Interviewer: The target is peptide-methionine (R)-S-oxide reductase from Actinomycetota.

Target sequence: MNTTTSGVYRCRACNADLFRSDAKFDSHCGWPSFYQPSDRDNVILREDRGLGTIRTEVLCGTCGSHLGHVFDDAPQTPTGDRYCINSVSLMLDGQD

Starting nanobody, numbered sequentially along the chain: EVQLVESGGGLVQPGGSLRLSCAASGRTSSIVAVGWFRQAPGQEREFVALIDFLRGTTDYSDSAKGRFTISRDNAKNTVYLQMNSLKPEDTGVYFCAAEAYTYTKEIYWGQGTQVTVSS

Modelled complex:
């Protein structure tokens, strides 16, 4: 018997628990997308001023590594949020 | 690192059109946004247009709205600025800039391409 399990995406720099696979969705941005972190305290959000725009940067709450950005443009998800996370910042715990 | 090369500038009459290209090379997968900026003689560099790869959105200065269109061809790693209904006040050197993340944020600039709108 085979049950569906969720994986844990961890910070590549410090191994902190950041995102769960069951919060992952396809947003077509080319980077892994999640509608929430494993726990809201596992990430830090800060203002990030880019070329002519302002974004909300997502940092690892443990080590401060840059993970990606969060947007409020995914109303189809339970939270309405889109954490657009650079895949090179994550490791999938227990990869199949 | 990222290198940017602009092209497509030139001399054009008022009411004319030009298409600028910004070709990116190097670590192009790290690019999250590309913008166009311009600088007229004796003036500070000003924002013209932005394409945000993460949001999938575009934004324009008030002077560019309705006349200019920013777009990208991801297969060619090139961003375009289509400029229509050009006016003498659009004259200047046009620069593309790329915002990129490797482990810190970096801003890369092209060399610029001259646009001159004159009868």
């Amino acid at each position: 018997m085979n049950t569906t399990t969720s994986g844990v995406y961890r910070c590549r720099a410090c191994n902190a628990d950041l995102f769960r696979s069951d919060a992952k969705f396809d947003s077509h941005c080319g980077w892994p997308s999640f509608y929430q972190p494993s726990d809201r305290d596992n990430v830090i959000l800060r203002e990030d001023r880019g070329l002519g725009t302002i974004r909300t940067e997502v940092l690892c709450g443990t080590c401060g590594s840059h993970l990606g950005h969060v947007f409020d443009d995914a109303p189809q998800t339970p939270t309405g949020d889109r954490y657009c996370i650079n895949s090179v910042s994550l490791m999938l715990d227990g990869q199949d | 690192e990222v290198q940017l090369v602009e092209s497509g500038g030139g001399l054009v009459q008022p009411g004319g059109s030009l298409r600028l290209s910004c070709a990116a090379s190097g670590r192009t997968s790290s690019i999250v946004a590309v913008g166009w900026f311009r600088q007229a003689p004796g003036q500070e560099r000003e924002f013209v247009a932005l394409i945000d790869f993460l949001r999938g959105t575009t934004d324009y200065s008030d002077s560019a709205k309705g006349r200019f269109t920013i777009s990208r061809d991801n297969a060619k790693n090139t961003v375009y600025l289509q400029m229509n209904s050009l006016k003498p006040e659009d004259t200047g050197v046009y620069f593309c800039a790329a915002e990129a993340y490797t482990y810190t944020k970096e801003i890369y600039w092209g060399q610029g391409t001259q646009v001159t709108v004159s009868s």

Designer: All structures and binding outcomes here are computed predictions, not measurements.

Interviewer: What does Lys105 to Ile do in the binder's CDR3?

Designer: Computed binding goes down sharply. Lys105 forms a salt bridge with target Asp48 and a hydrogen bond to the backbone of target Arg49. Isoleucine's side chain can make neither, which may explain why the mutant has no reliable pose.

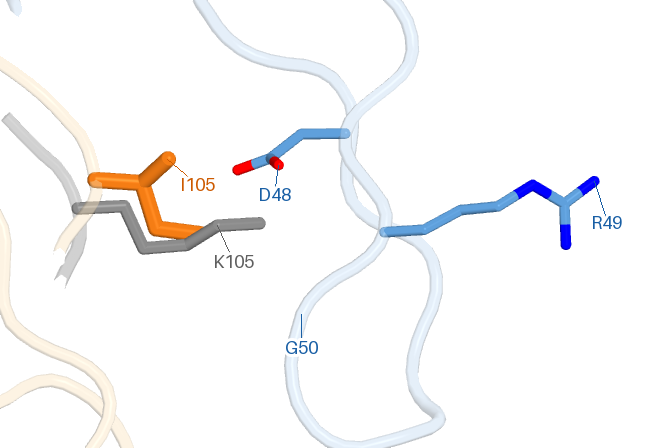
Lys105 to Ile near target Asp48, Arg49 and Gly50, with the old side chain gray, the new one orange and target residues blue. Throughout, dashed lines are the polar contacts of just the one model drawn; the text follows the consensus of the predictions, so the two can differ.

Interviewer: What about Asp52 to Thr and Leu54 to Val in CDR2, with Tyr101 to Asn in CDR3?

Designer: Predicted affinity is far lower, and the placement is uncertain. The original residues supply, respectively, a salt bridge to target Arg55, packing against target His69 and Phe71, and a hydrogen bond to target Asp48. No single mutation can be blamed.

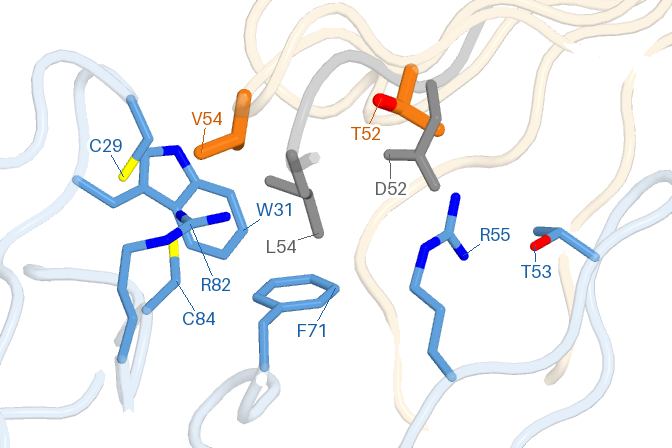
Leu54 to Val and Asp52 to Thr, overlaid on the earlier pose near target Trp31, Arg55 and Phe71.

Interviewer: And Tyr101 to Trp?

Designer: It is predicted to strengthen binding and becomes the best design so far. Tryptophan gives up the hydrogen bond to target Asp48, keeps contact with target His66 and His69, and adds a backbone hydrogen bond to target Asn86. Binder Leu54 also gains contact with target Arg55. The broader ring may fit this surface better.

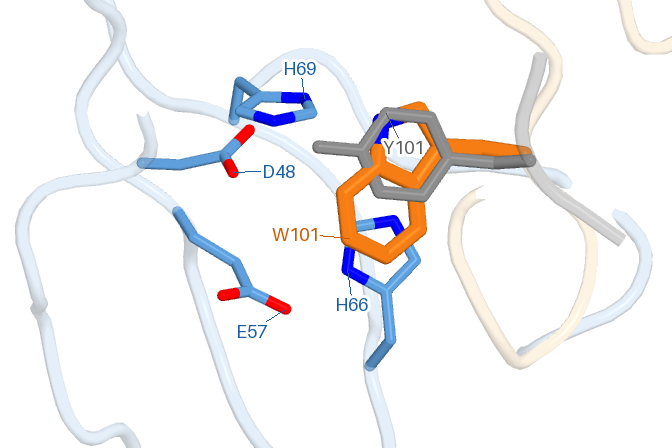
Tyr101 to Trp beside target Asp48, Glu57, His66 and His69.

Interviewer: With Trp101 kept, what does Asp52 to Gln do?

Designer: The mutant is predicted to bind much more weakly, with no dependable pose. Glutamine is polar but neutral, so it cannot replace the salt bridge to target Arg55.

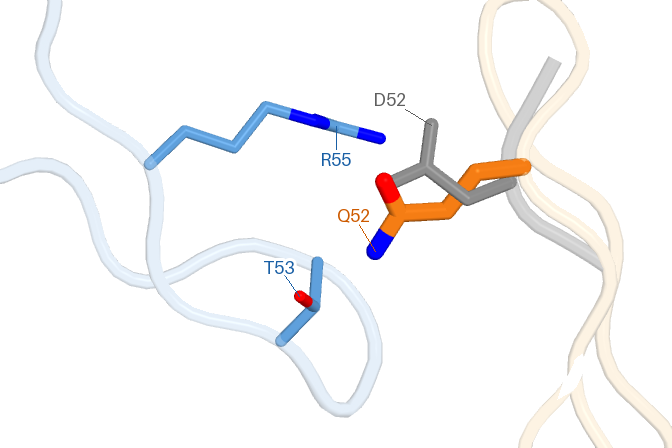
Asp52 to Gln, overlaid on the earlier pose near target Thr53 and Arg55.

Interviewer: How does the binder's own Arg55 to Tyr, in CDR2, fare?

Designer: Computed binding goes down a long way. The arginine hydrogen-bonds to target Thr53 and the backbone of target Ile54, despite lying near the positively charged target Arg55. Tyrosine still meets target Thr53 and Phe71 and gains a backbone hydrogen bond to target His28, but loses both original bonds, which seem to matter more.

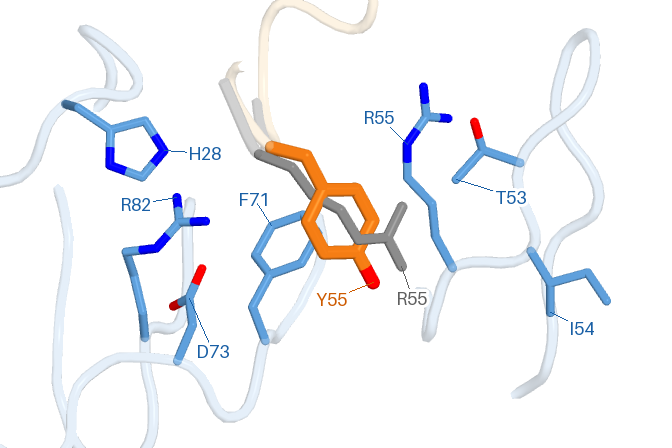
Binder Arg55 to Tyr among target His28, Thr53, Ile54 and Phe71.

Interviewer: What happens with Asp52 to Pro?

Designer: Predicted affinity is much lower, and the binder cannot be placed with confidence. Proline also removes the charge facing target Arg55, and may distort the loop.

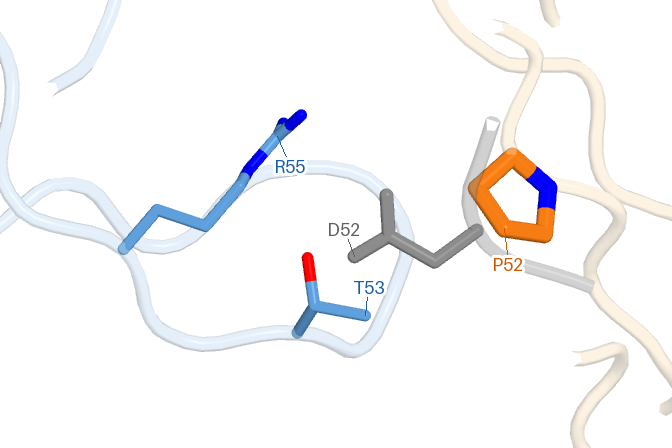
Asp52 to Pro near target Thr53 and Arg55.

Interviewer: And Ala33 to Gln in CDR1, with Asp52 to Met and Lys105 to Glu?

Designer: Together they are predicted to weaken binding greatly, leaving the pose uncertain. Ala33 only grazes target Leu51 and Arg55. The other mutations remove salt-bridge partners, and Glu105 would face target Asp48 with a like charge, though their separate effects are unknown.

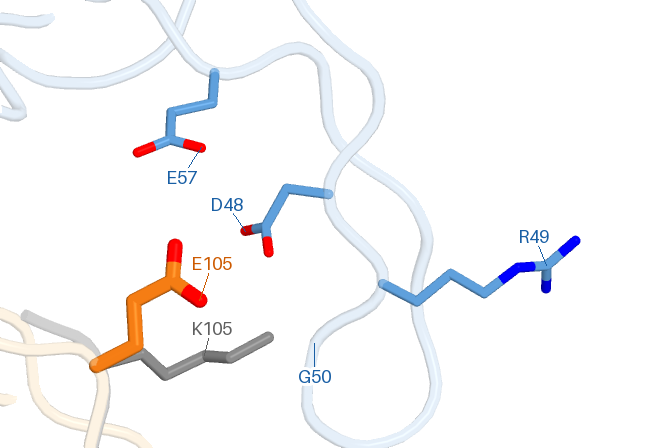
Lys105 to Glu, overlaid on the earlier pose near target Asp48, Arg49 and Glu57.

Interviewer: What does Leu54 to Ser do?

Designer: Computed binding goes down steeply. Leucine nestles against target Trp31, Arg55, His69 and Phe71. Serine keeps the Phe71 contact and a backbone hydrogen bond to target Arg82, and hydrogen-bonds to target Arg55, but is probably too small and polar for this aromatic pocket.

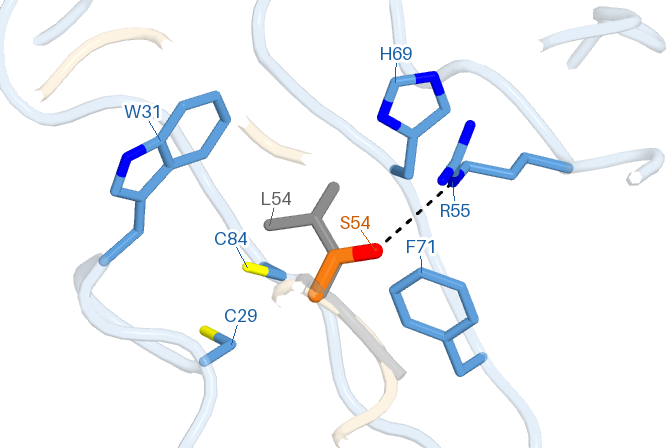
Leu54 to Ser among target Trp31, Arg55, His69 and Phe71.

Interviewer: How about Tyr103 to Lys in CDR3?

Designer: Predicted affinity is about the same, so the tyrosine stays. It only brushes target Arg12, His66 and Val88, and lysine only brushes His66, so little seems to be at stake.

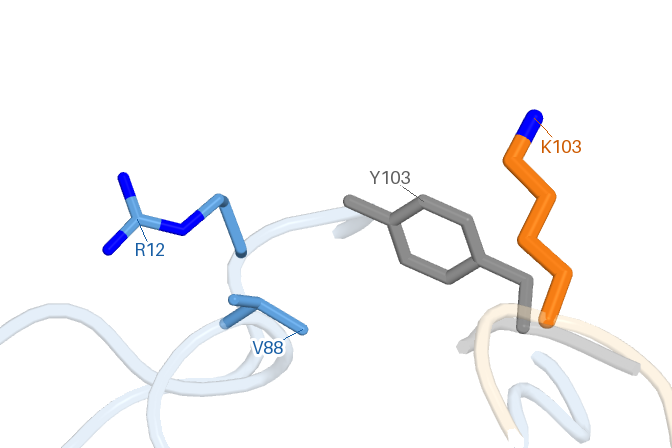
Tyr103 to Lys near target Arg12 and Val88.

Interviewer: What about Val34 to Ile in CDR1, Leu54 to Ile, and Thr102 to Val in CDR3?

Designer: This mutant is predicted to bind more tightly and is now the best design so far. Binder Ile54 trades target Trp31 for target Cys29 and Cys84 while keeping its other contacts, and binder Trp101 gains contact with target Asp48. Position 34 makes no lasting target contact, and 102 only skims the surface. A better pocket fit is plausible, but the credit cannot be divided.

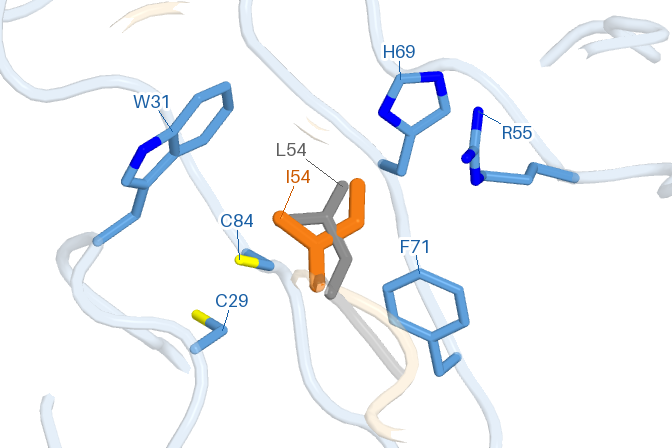
Leu54 to Ile among target Cys29, Trp31, His69, Phe71 and Cys84.

Interviewer: Carrying those forward, what does Glu99 to Ala do in CDR3?

Designer: Predicted affinity is far lower, with no trustworthy pose. Glu99 lies against target Gly50 and Leu51, hydrogen-bonds to the Leu51 backbone and forms a salt bridge with target Arg55. These apparently outweigh any repulsion from nearby target Asp48, and alanine lacks both the reach and the charge.

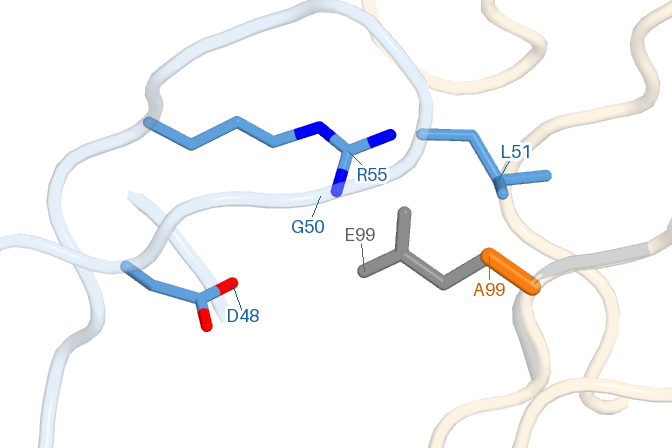
Glu99 to Ala, overlaid on the earlier pose near target Asp48, Gly50, Leu51 and Arg55.

Interviewer: And binder Ile54 to Phe?

Designer: It is predicted to weaken binding substantially. Phenylalanine keeps most pocket contacts, swapping target Cys29 for Trp31, but binder Arg55 loses its hydrogen bond to the backbone of target Ile54. The ring may be bulky enough to shift the loop.

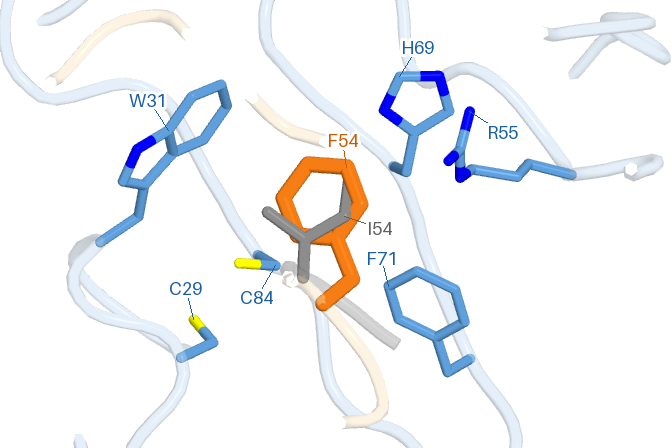
Binder Ile54 to Phe among target Cys29, Trp31, Phe71 and Cys84.

Interviewer: What comes of binder Arg55 to Asn?

Designer: Computed binding goes down heavily. Asparagine keeps only the contact with target Phe71, and binder Ile54 loses touch with target Arg55 and His69. As with tyrosine, the original hydrogen bonds vanish, suggesting that they need arginine's long reach and donor groups.

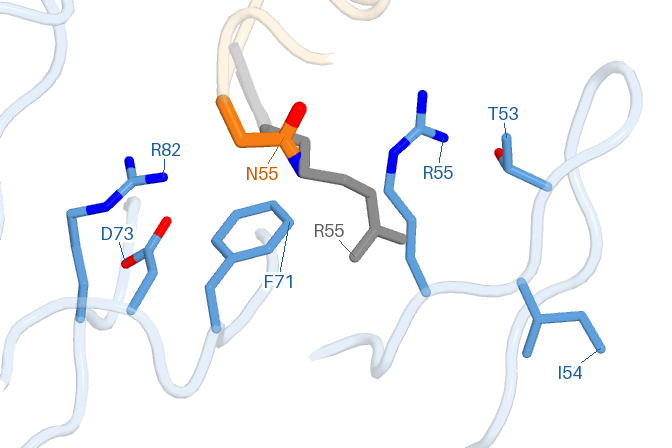
Binder Arg55 to Asn near target Thr53, Ile54 and Phe71.

Interviewer: How does Trp101 to Leu fare?

Designer: The mutant is predicted to bind far more weakly, and its position is unresolved. Tryptophan spans target Asp48, Glu57, His66 and His69. Leucine probably cannot cover this polar patch as a broad ring does.

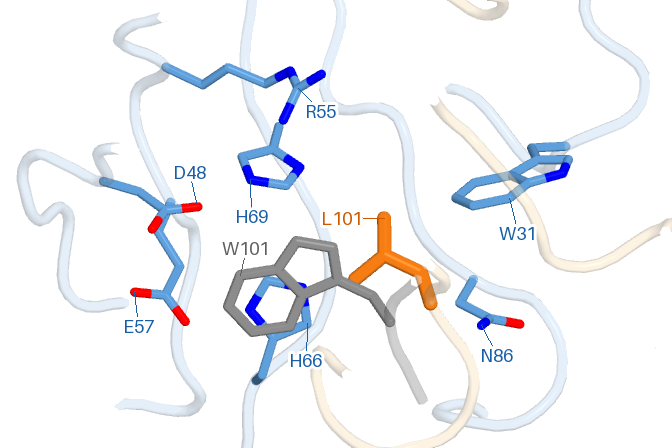
Trp101 to Leu near target Asp48, Glu57, His66 and His69.

Interviewer: And Ser29 to Asp in CDR1?

Designer: Computed binding is essentially unchanged, and the serine stays. Either residue makes only glancing contact with target Trp31, so the added charge apparently matters little.

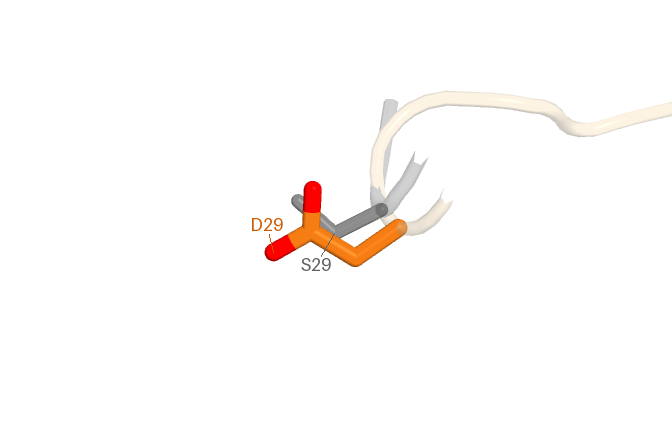
Ser29 to Asp, with no target residue close enough to be drawn.

Interviewer: What about Ala33 to Val, Asp52 to Val and binder Ile54 to Glu together?

Designer: Predicted affinity is much lower, and no convincing pose emerges. Besides adding bulk at 33, the mutant removes a salt-bridge partner of target Arg55 and would put a charge in the aromatic pocket. Any of these could contribute.

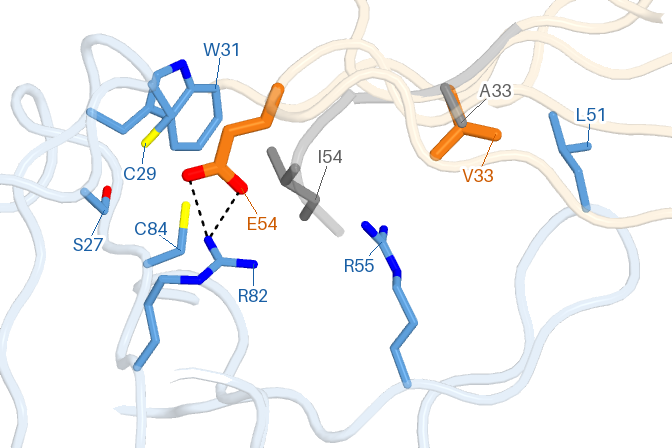
Binder Ile54 to Glu and Ala33 to Val near target Trp31, Leu51, Arg55 and Arg82.

Interviewer: What does Gly56 to Tyr do in CDR2?

Designer: Computed binding goes down. Glycine hardly reaches target His28, whereas tyrosine rests against target Cys29 and Arg82 and hydrogen-bonds to the latter. However, binder Arg55 loses its bond to target Thr53, and binder Ile54 its contact with target Arg55. The new contacts seem to come at their neighbors' expense.

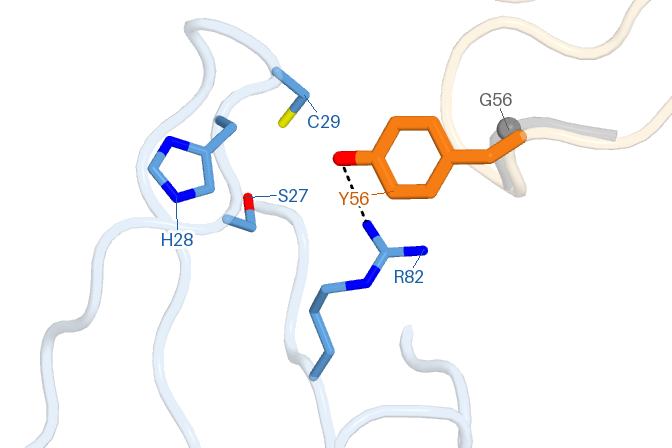
Gly56 to Tyr near target His28, Cys29 and Arg82.

Interviewer: And Val32 to Ile in CDR1?

Designer: It is predicted to strengthen binding and is kept. Isoleucine retains valine's contact with target Trp31 and also reaches target Arg55. The extra carbon may fill a gap, although binder Ile54 loses contact with target Arg55, and binder Trp101 with target Asp48.

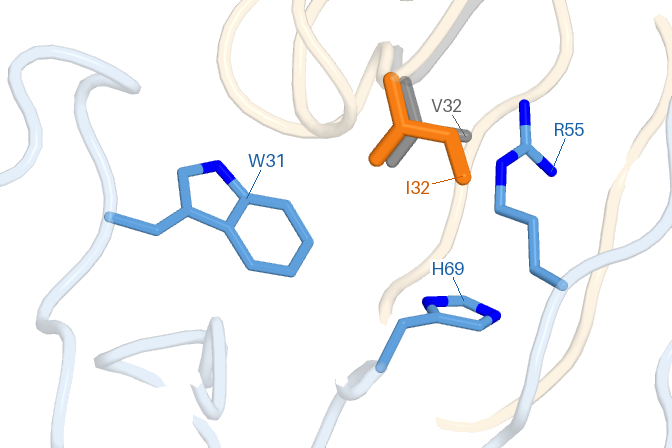
Val32 to Ile beside target Trp31, Arg55 and His69.

Interviewer: Which design is best overall?

Designer: That one, combining Val32 to Ile, Val34 to Ile, Leu54 to Ile, Tyr101 to Trp and Thr102 to Val. Its predicted affinity is far higher than the starting design's, and its modelled interface is confident.

Final sequence: EVQLVESGGGLVQPGGSLRLSCAASGRTSSIIAIGWFRQAPGQEREFVALIDFIRGTTDYSDSAKGRFTISRDNAKNTVYLQMNSLKPEDTGVYFCAAEAWVYTKEIYWGQGTQVTVSS

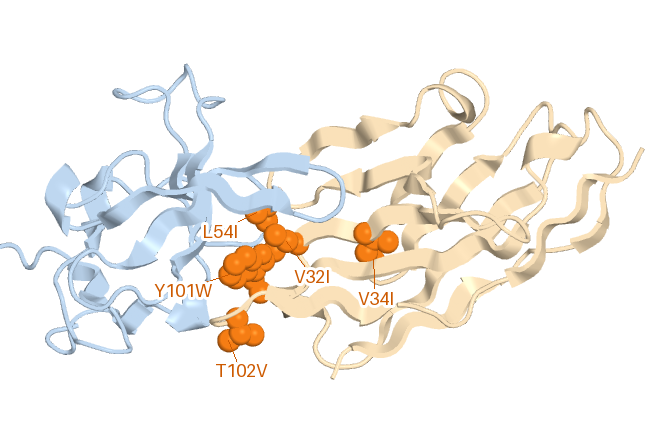
The final complex, with the target pale blue, the binder pale orange and side chains that differ from the start as orange spheres.

Interviewer: What does this target want from a binder?

Designer: The predictions favor acidic residues at binder positions 52 and 99 facing target Arg55, lysine at 105 facing target Asp48, and arginine at 55 bonding to target Thr53 and Ile54. They favor a medium-sized aliphatic residue at 54 against target His69 and Phe71, isoleucine at 32 against target Trp31 and Arg55, and tryptophan at 101 over target His66 and His69. Binder Phe37, Leu50, Ala97 and Ile107 surround target Leu51, but are untested, while 29 and 103 each tolerate the one substitution tried.

The predictions argue against removing the salt bridges, replacing binder Arg55, putting a small polar residue or a ring at 54, swapping the ring at 101 for leucine, or crowding position 56.